# A minibinder at a helix and strand of 6-carboxy-5,6,7,8-tetrahydropterin synthase

The target was the enzyme 6-carboxy-5,6,7,8-tetrahydropterin synthase. The site comprised an exposed helix, the neighboring strand and nearby loops.

Target sequence: MEIVSVSEPIDKQPKLKYQSTKVFDGFSTCFRQWRSQGSHCHFLHGYSVSFKVWFEGELDHHCWVWDFGGMKKARTQIDGMNPKAWMEYMFDHTVIVAEDDPYLPSFYQLQEQGVIQLRVLQAVSAEKFAELVLTKLNEFVQTETAGRVRVKRVEFREHERNSAVVESN

Starting minibinder, 81 residues: GKPLTYKELFDIQKKVEKENAEDAALLSAQKRSDIFMEQVKIVKAQGITDKAEARKVGEKVFAKYSKRRKAALAAGDNSDN

The two are predicted to dock like this:
């Protein structure tokens, strides 16, 4: 919320940008970072993951950056889904495998057999997951707000002690 | 014939993508995965064990998704349909 000072003409005051945050959590996913030989991350295992997202922009007529309750009502979709549903589709009860993982054909077999929900990404890492979420949510809010709001920062957390952050400029 | 393995079908898909790199770049990794799984389904349903025949299936499925993607982009739809 911006309170405009009346001591100077409004057009001479600095324009403020505001940030508001939303946490998307409760996701359970499995992934491996196949190039990390000699690390536990080389093995496929489960993660409890969450994302914190910073939306940035000028306030709307309600003095909000973005109405989080409006995400489900928005006409804009991420891959045919509302943002929360897309996050669940990608990161909840899924197995995420990199396109260049040498075992990818085996994961396709497990998907056909009905034992995993396979998701394939170009790259698999905390940083790339944060980048993906930033990209998808930024496209969503840019469209929904006609450019007024952008995603400034995404934090991916895989564990209480581990996170990765991506920022846009 | 012996049924084609997932590895053999995957290698076929990668060759199709390499030969159509510009169109493949318009598709997300998840869409390329959808293409592969559709190829697998058709190959198994039709009992195809010949790699050249499986390659023709892969080319047709890839072209279907690629054409759909290009039509969507031309209409201003950037979503990953």
């Amino acid at each position: 919320m911006e309170i405009v000072s009346v001591s100077e003409p409004i057009d001479k005051q600095p324009k403020l940008k505001y940030q508001s945050t939303k946490v998307f959590d409760g996701f359970s996913t499995c992934f491996r970072q196949w190039r990390s030989q000699g690390s536990h991350c080389h093995f496929l295992h489960g993660y409890s993951v969450s994302f914190k997202v910073w939306f940035e922009g000028e306030l709307d007529h309600h003095c909000w950056v973005w109405d989080f309750g409006g995400m489900k009502k928005a006409r804009t979709q991420i891959d045919g889904m509302n943002p929360k549903a897309w996050m669940e589709y990608m990161f909840d009860h899924t197995v995420i495998v990199a396109e260049d993982d040498p075992y990818l054909p085996s994961f396709y077999q497990l998907q056909e057999q009905g034992v995993i929900q396979l998701r394939v990404l170009q790259a698999v890492s905390a940083e790339k997951f944060a980048e993906l979420v930033l990209t998808k949510l930024n496209e969503f809010v840019q469209t929904e707000t006609a450019g007024r709001v952008r995603v400034k920062r995404v934090e991916f957390r895989e564990h209480e002690r581990n996170s990765a952050v991506v920022e846009s400029n | 014939g012996k049924p084609l393995t997932y590895k053999e079908l995957f290698d076929i898909q990668k060759k199709v993508e390499k030969e159509n790199a510009e169109d493949a770049a318009l598709l997300s990794a998840q869409k390329r995965s959808d293409i592969f799984m559709e190829q697998v389904k058709i190959v198994k349903a039709q009992g195809i064990t010949d790699k050249a025949e499986a390659r023709k299936v892969g080319e047709k499925v890839f072209a279907k998704y690629s054409k759909r993607r290009k039509a969507a982009l031309a209409a201003g739809d950037n979503s990953d349909n």

All structures and outcomes here were predicted by computation, and none was measured.

In the starting model, binder helix 1 laid Tyr6 and Phe10 against the target helix around Pro105 and Tyr108. From binder helix 3, Ser33, Phe36 and Met37 gathered around target Tyr108, while Ala29 and Gln30 met the strand at Val120. Binder Arg32 and Lys44 formed flanking salt bridges with target Glu99 and Glu112, respectively.

## The strand and the Pro105 patch

The first trial, A29V+S79R, was about level with the starting design in silico and was not kept. Binder Val29 retained alanine's contacts with target Glu99, Val120 and Leu121 and added Gln122. In the binder's tail, Ser79 had grazed target Asp79, whereas arginine found no lasting partner. Binder Ser33 also lost its contact with target Val120, and Asp80 its backbone hydrogen bond to target Asp79, perhaps offsetting any gain.

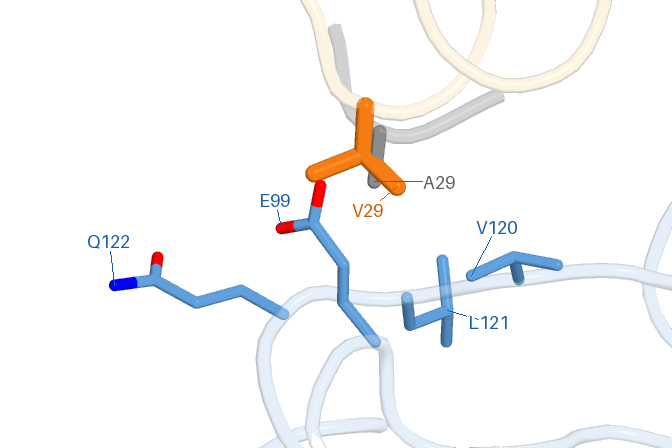
A29V beside target Glu99, Val120, Leu121 and Gln122, with the old side chain gray, the new one orange and target residues blue. These views use one predicted model apiece and draw its polar contacts as dashes; the discussion ignores those that don't recur across predictions.

F10H outperformed the starting design in silico and was carried forward. Phenylalanine had touched target Leu104, Pro105 and Tyr108, and histidine kept only Pro105 and Tyr108. A smaller, more polar ring may suit this spot, but the contacts alone did not explain the gain.

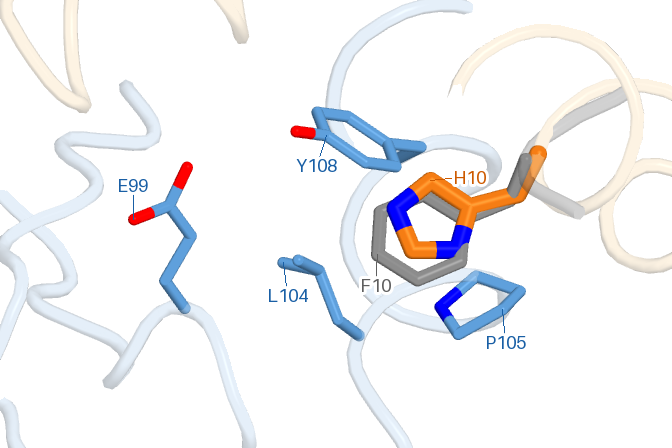
F10H with target Glu99, Leu104, Pro105 and Tyr108.

## Helix 3 across target Tyr108 and Val120

F36S was far inferior by the score to the best design so far. Binder Phe36 had rested against target Tyr108, and with serine the binder could not be placed reliably. A small hydroxyl side chain probably could not replace the broad nonpolar surface of the ring.

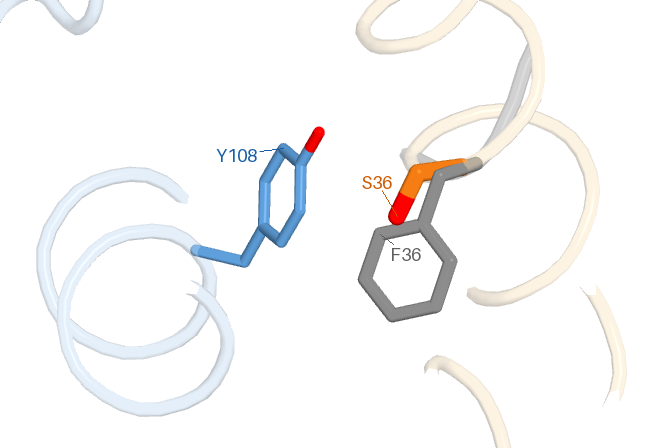
F36S beside target Tyr108.

S33P+F36L also underperformed badly in silico. Binder Ser33 had lain against target Tyr108 and Val120, and Phe36 against Tyr108, but the variant had no dependable position on the target. Proline can disrupt a helix and leucine lacks an aromatic face, so either edit could have been responsible.

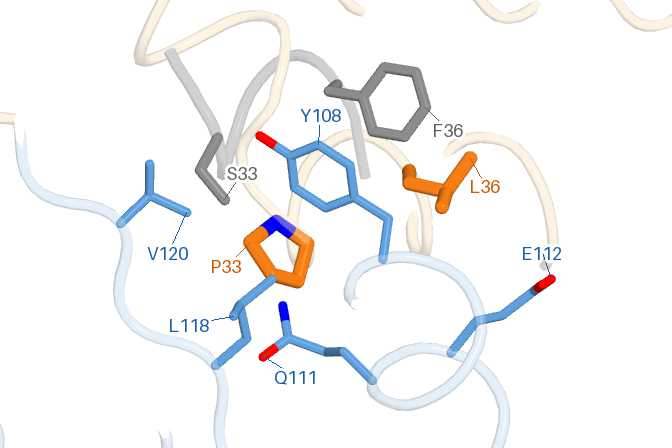
S33P+F36L laid onto the earlier design's pose, with target Tyr108, Gln111, Glu112, Leu118 and Val120.

With Q30F, the design was inferior by the score. Binder Gln30 had touched target Arg119 and hydrogen-bonded to the Val120 backbone through both its main chain and its side chain. Phenylalanine exchanged these for contact with target Tyr89, and binder Met37 lost touch with target Glu112. The strand's exposed backbone seemed to prefer a polar partner.

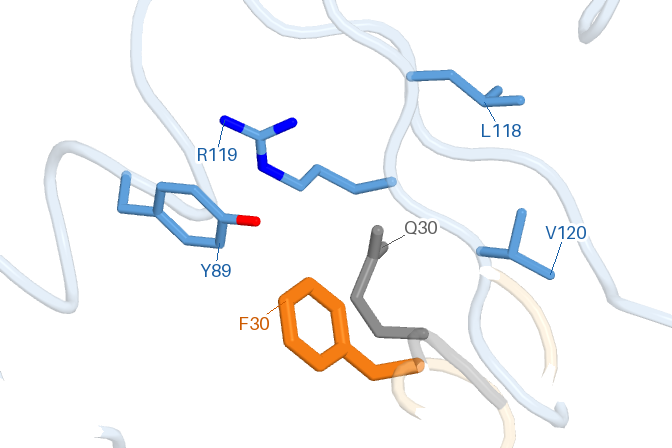
Q30F among target Tyr89, Leu118, Arg119 and Val120.

## Helix 1 and the flanks of the site

Y6R+A29Q underperformed the best design so far by a wide margin in silico. Binder Tyr6 had spanned target Pro105, Tyr108, Gln109 and Glu112, while binder Ala29 sat close against target Glu99 and the strand. The variant gave no trustworthy complex. Losing the ring and crowding position 29 were both plausible causes.

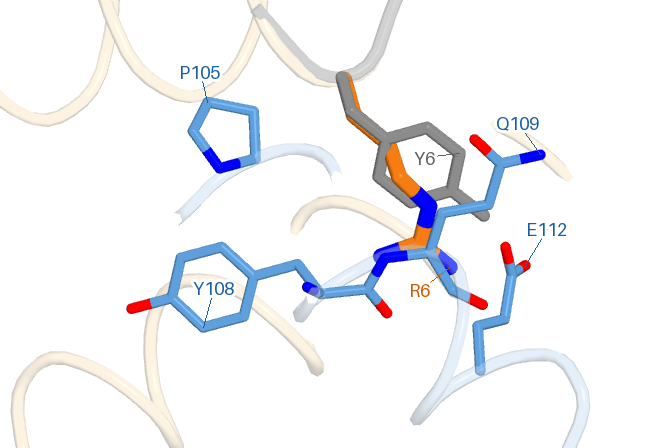
Y6R laid onto the earlier design's pose, with target Pro105, Tyr108, Gln109 and Glu112.

Y6F+K7F was superior by the score, and both edits joined F10H. Binder Phe6 kept tyrosine's packing while giving up its hydrogen bond to target Glu112, so that bond appeared dispensable. Binder Phe7 settled against target Pro105, which lysine had only brushed. Aromatic rings often sit well on proline, although this trial did not separate the two edits.

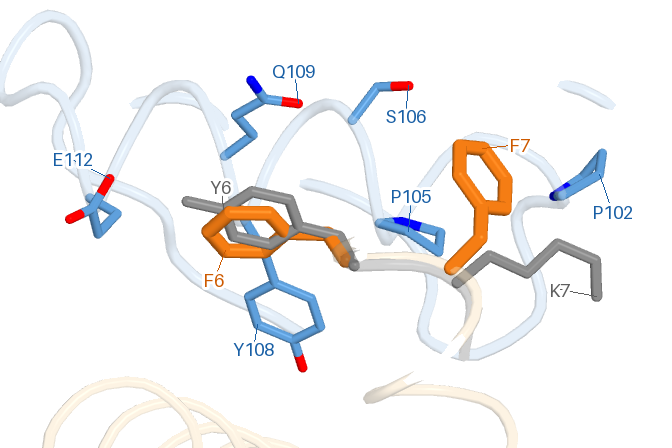
Y6F+K7F with target Pro102, Pro105, Ser106, Tyr108, Gln109 and Glu112.

A29V+K44L underperformed this new design in silico. Valine again extended to target Gln122, while binder Leu44 still touched target Glu112 but could not reproduce lysine's salt bridge. Binder His10 also lost contact with target Tyr108, and Gln30 its hydrogen bond to the Val120 backbone. Since A29V had earlier been part of a neutral pair, the missing charge was the likelier cause, though unproven.

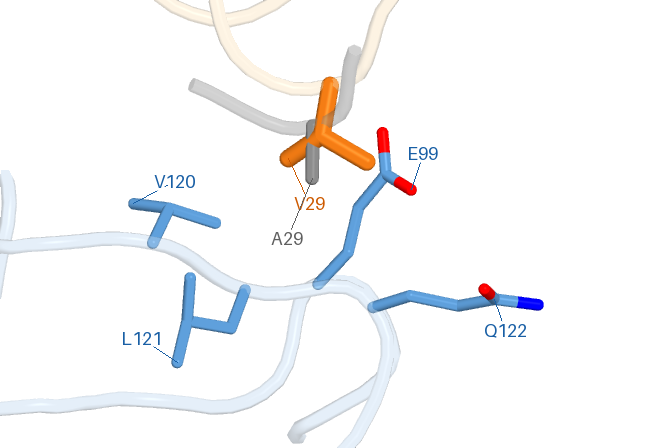
A29V against target Glu99, Val120, Leu121 and Gln122.

## The side chains surrounding target Tyr108

By the score, S33Y+F36D was far inferior. Binder Ser33 had hydrogen-bonded to target Tyr108 and touched Val120, with Phe36 also against Tyr108. After the edits, the binder's position was uncertain. A bulky ring in a small space and a carboxylate in place of nonpolar packing could each have disrupted this patch.

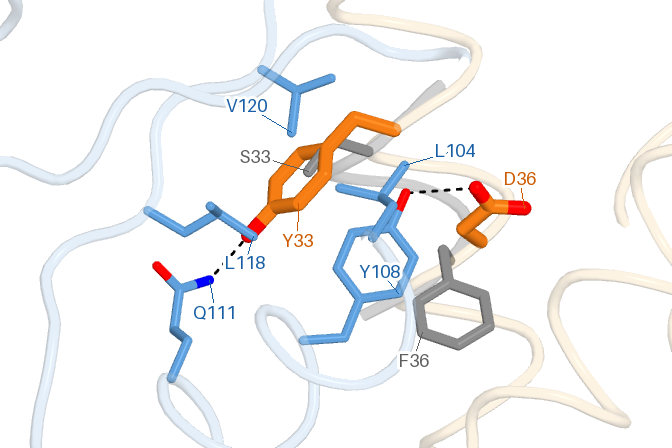
S33Y+F36D with target Leu104, Tyr108, Gln111, Leu118 and Val120.

F7K+S33A roughly matched the best design so far in silico and was not adopted. Restoring lysine gave up most of the contact with target Pro105. Binder Ala33 stayed against target Tyr108 and Val120 without serine's hydrogen bond, and binder Gln30 gained a main-chain hydrogen bond with Val120. The edits may have cancelled, or each may have mattered little.

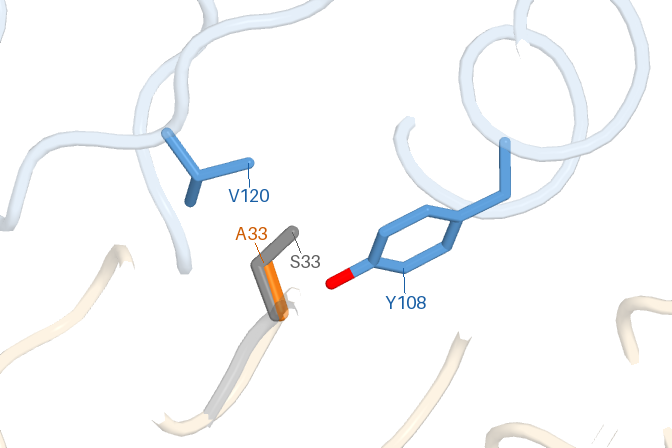
S33A beside target Tyr108 and Val120.

F6L+F36L underperformed heavily in silico. Both leucines still reached target Tyr108, but binder Leu6 and His10 no longer met target Pro105. New contacts from binder Gln30 to the strand and from Met37 to target Gln111 did not compensate. Flat rings probably fitted better than branched side chains at one or both positions.

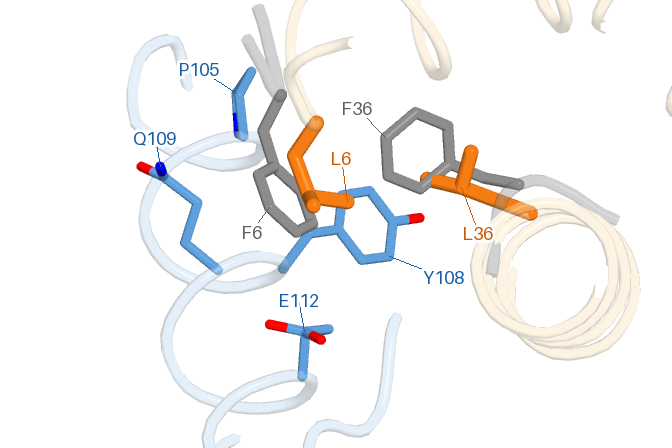
F6L+F36L with target Pro105, Tyr108, Gln109 and Glu112.

S33A+G58L outperformed the best design so far in silico, and both edits were kept. Alanine again preserved the packing with target Tyr108 and Val120, and binder Gln30 again gained its main-chain bond. Binder His10 and Lys44 lost packing against target Tyr108 and Glu112, respectively, although the salt bridge survived. Position 58, in binder helix 4, made no persistent target contact as glycine or leucine. Both edits favor helix formation and may have steadied the binder, but neither was tested alone.

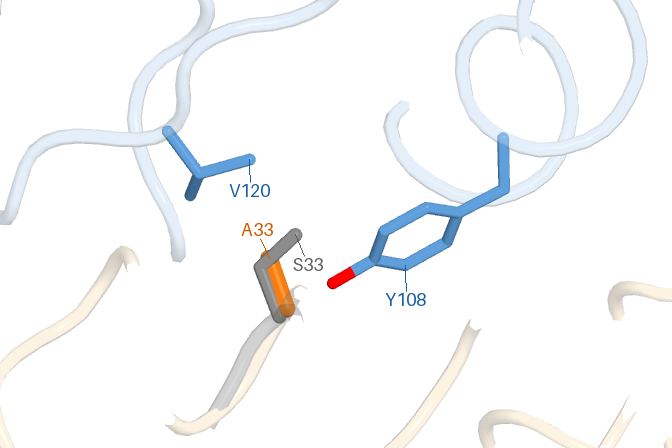
S33A with target Tyr108 and Val120.

## From target Glu112 across to the strand

F6R was far inferior by the score. Binder Arg6 formed a salt bridge with target Glu112 and still touched Gln109, but gave up phenylalanine's packing against Pro105, Tyr108 and Glu112. Binder Met37 also lost contact with target Glu112. The new charge pair was apparently a poor exchange for the ring.

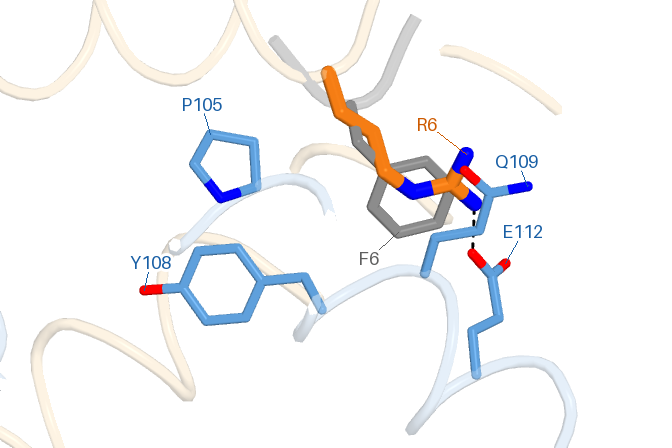
F6R with target Pro105, Tyr108, Gln109 and Glu112.

With F36Y+K44R, the design underperformed sharply in silico. Binder Tyr36 lay against target Tyr108 as phenylalanine had, and binder Arg44 retained the salt bridge to target Glu112. The contacts did not explain the loss, though an awkwardly buried hydroxyl was one possibility.

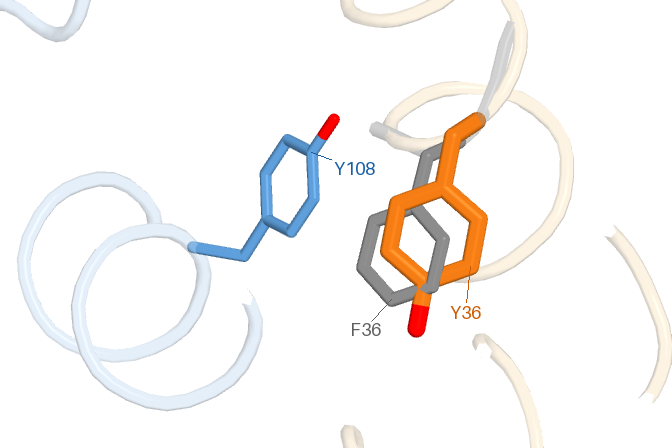
F36Y beside target Tyr108.

A33R+N81Q was inferior by the score. Binder Arg33 kept alanine's contacts and hydrogen-bonded to target Tyr89 and the Leu118 backbone, but brought its positive charge near target Arg119. Binder Gln30 traded its main-chain bond with target Val120 for contacts with Tyr89 and Arg119, and binder Gln81 lost asparagine's contact with target Asp79. Repulsion or these losses may have outweighed the new bonds.

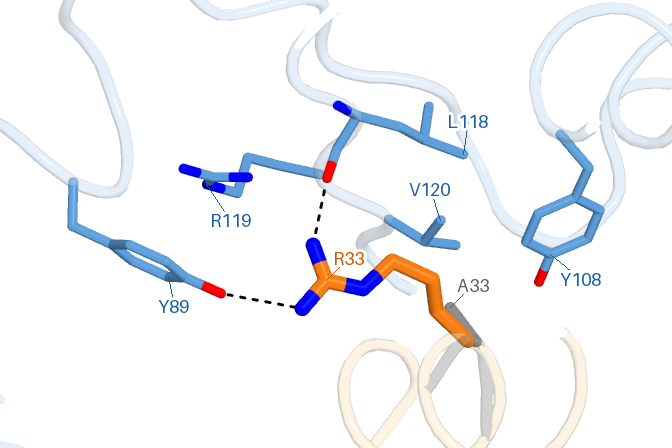
A33R among target Tyr89, Tyr108, Leu118, Arg119 and Val120.

## The whole interface

The best design overall carried Y6F+K7F+F10H+S33A+G58L. It far outperformed the starting design in silico, and its interface was predicted with confidence.

Final sequence: GKPLTFFELHDIQKKVEKENAEDAALLSAQKRADIFMEQVKIVKAQGITDKAEARKVLEKVFAKYSKRRKAALAAGDNSDN

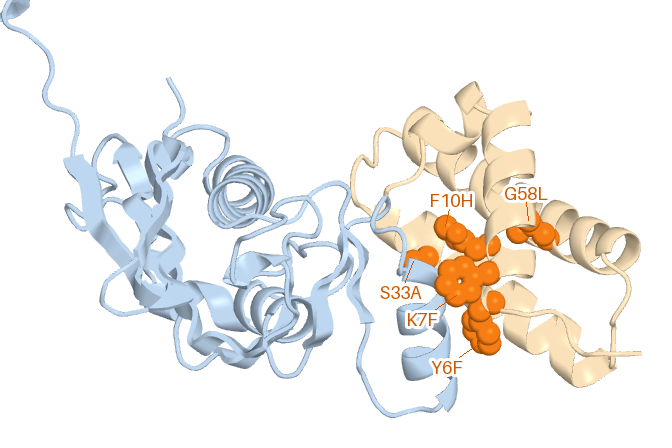
The final complex, with the target pale blue, the binder pale orange and the side chains that differ from the start as orange spheres.

The predictions favored nonpolar cover over target Pro105 and Tyr108, carried by binder Phe6 and Phe36 and supported by Phe7 and Met37, with histidine preferred to phenylalanine at position 10. Toward the strand, they favored small binder residues at 29 and 33, and Gln30 to hydrogen-bond with the target Val120 backbone. At the flanks, the best design retained binder Arg32 and Lys44 opposite target Glu99 and Glu112.

The predictions argued against arginine at binder position 6, phenylalanine at 30 and serine at 36. Less directly, because the edits came in pairs, they also discouraged leucine at 6, proline or bulky residues at 33, removing the charge at 44, and every other replacement tried for Phe36, even tyrosine.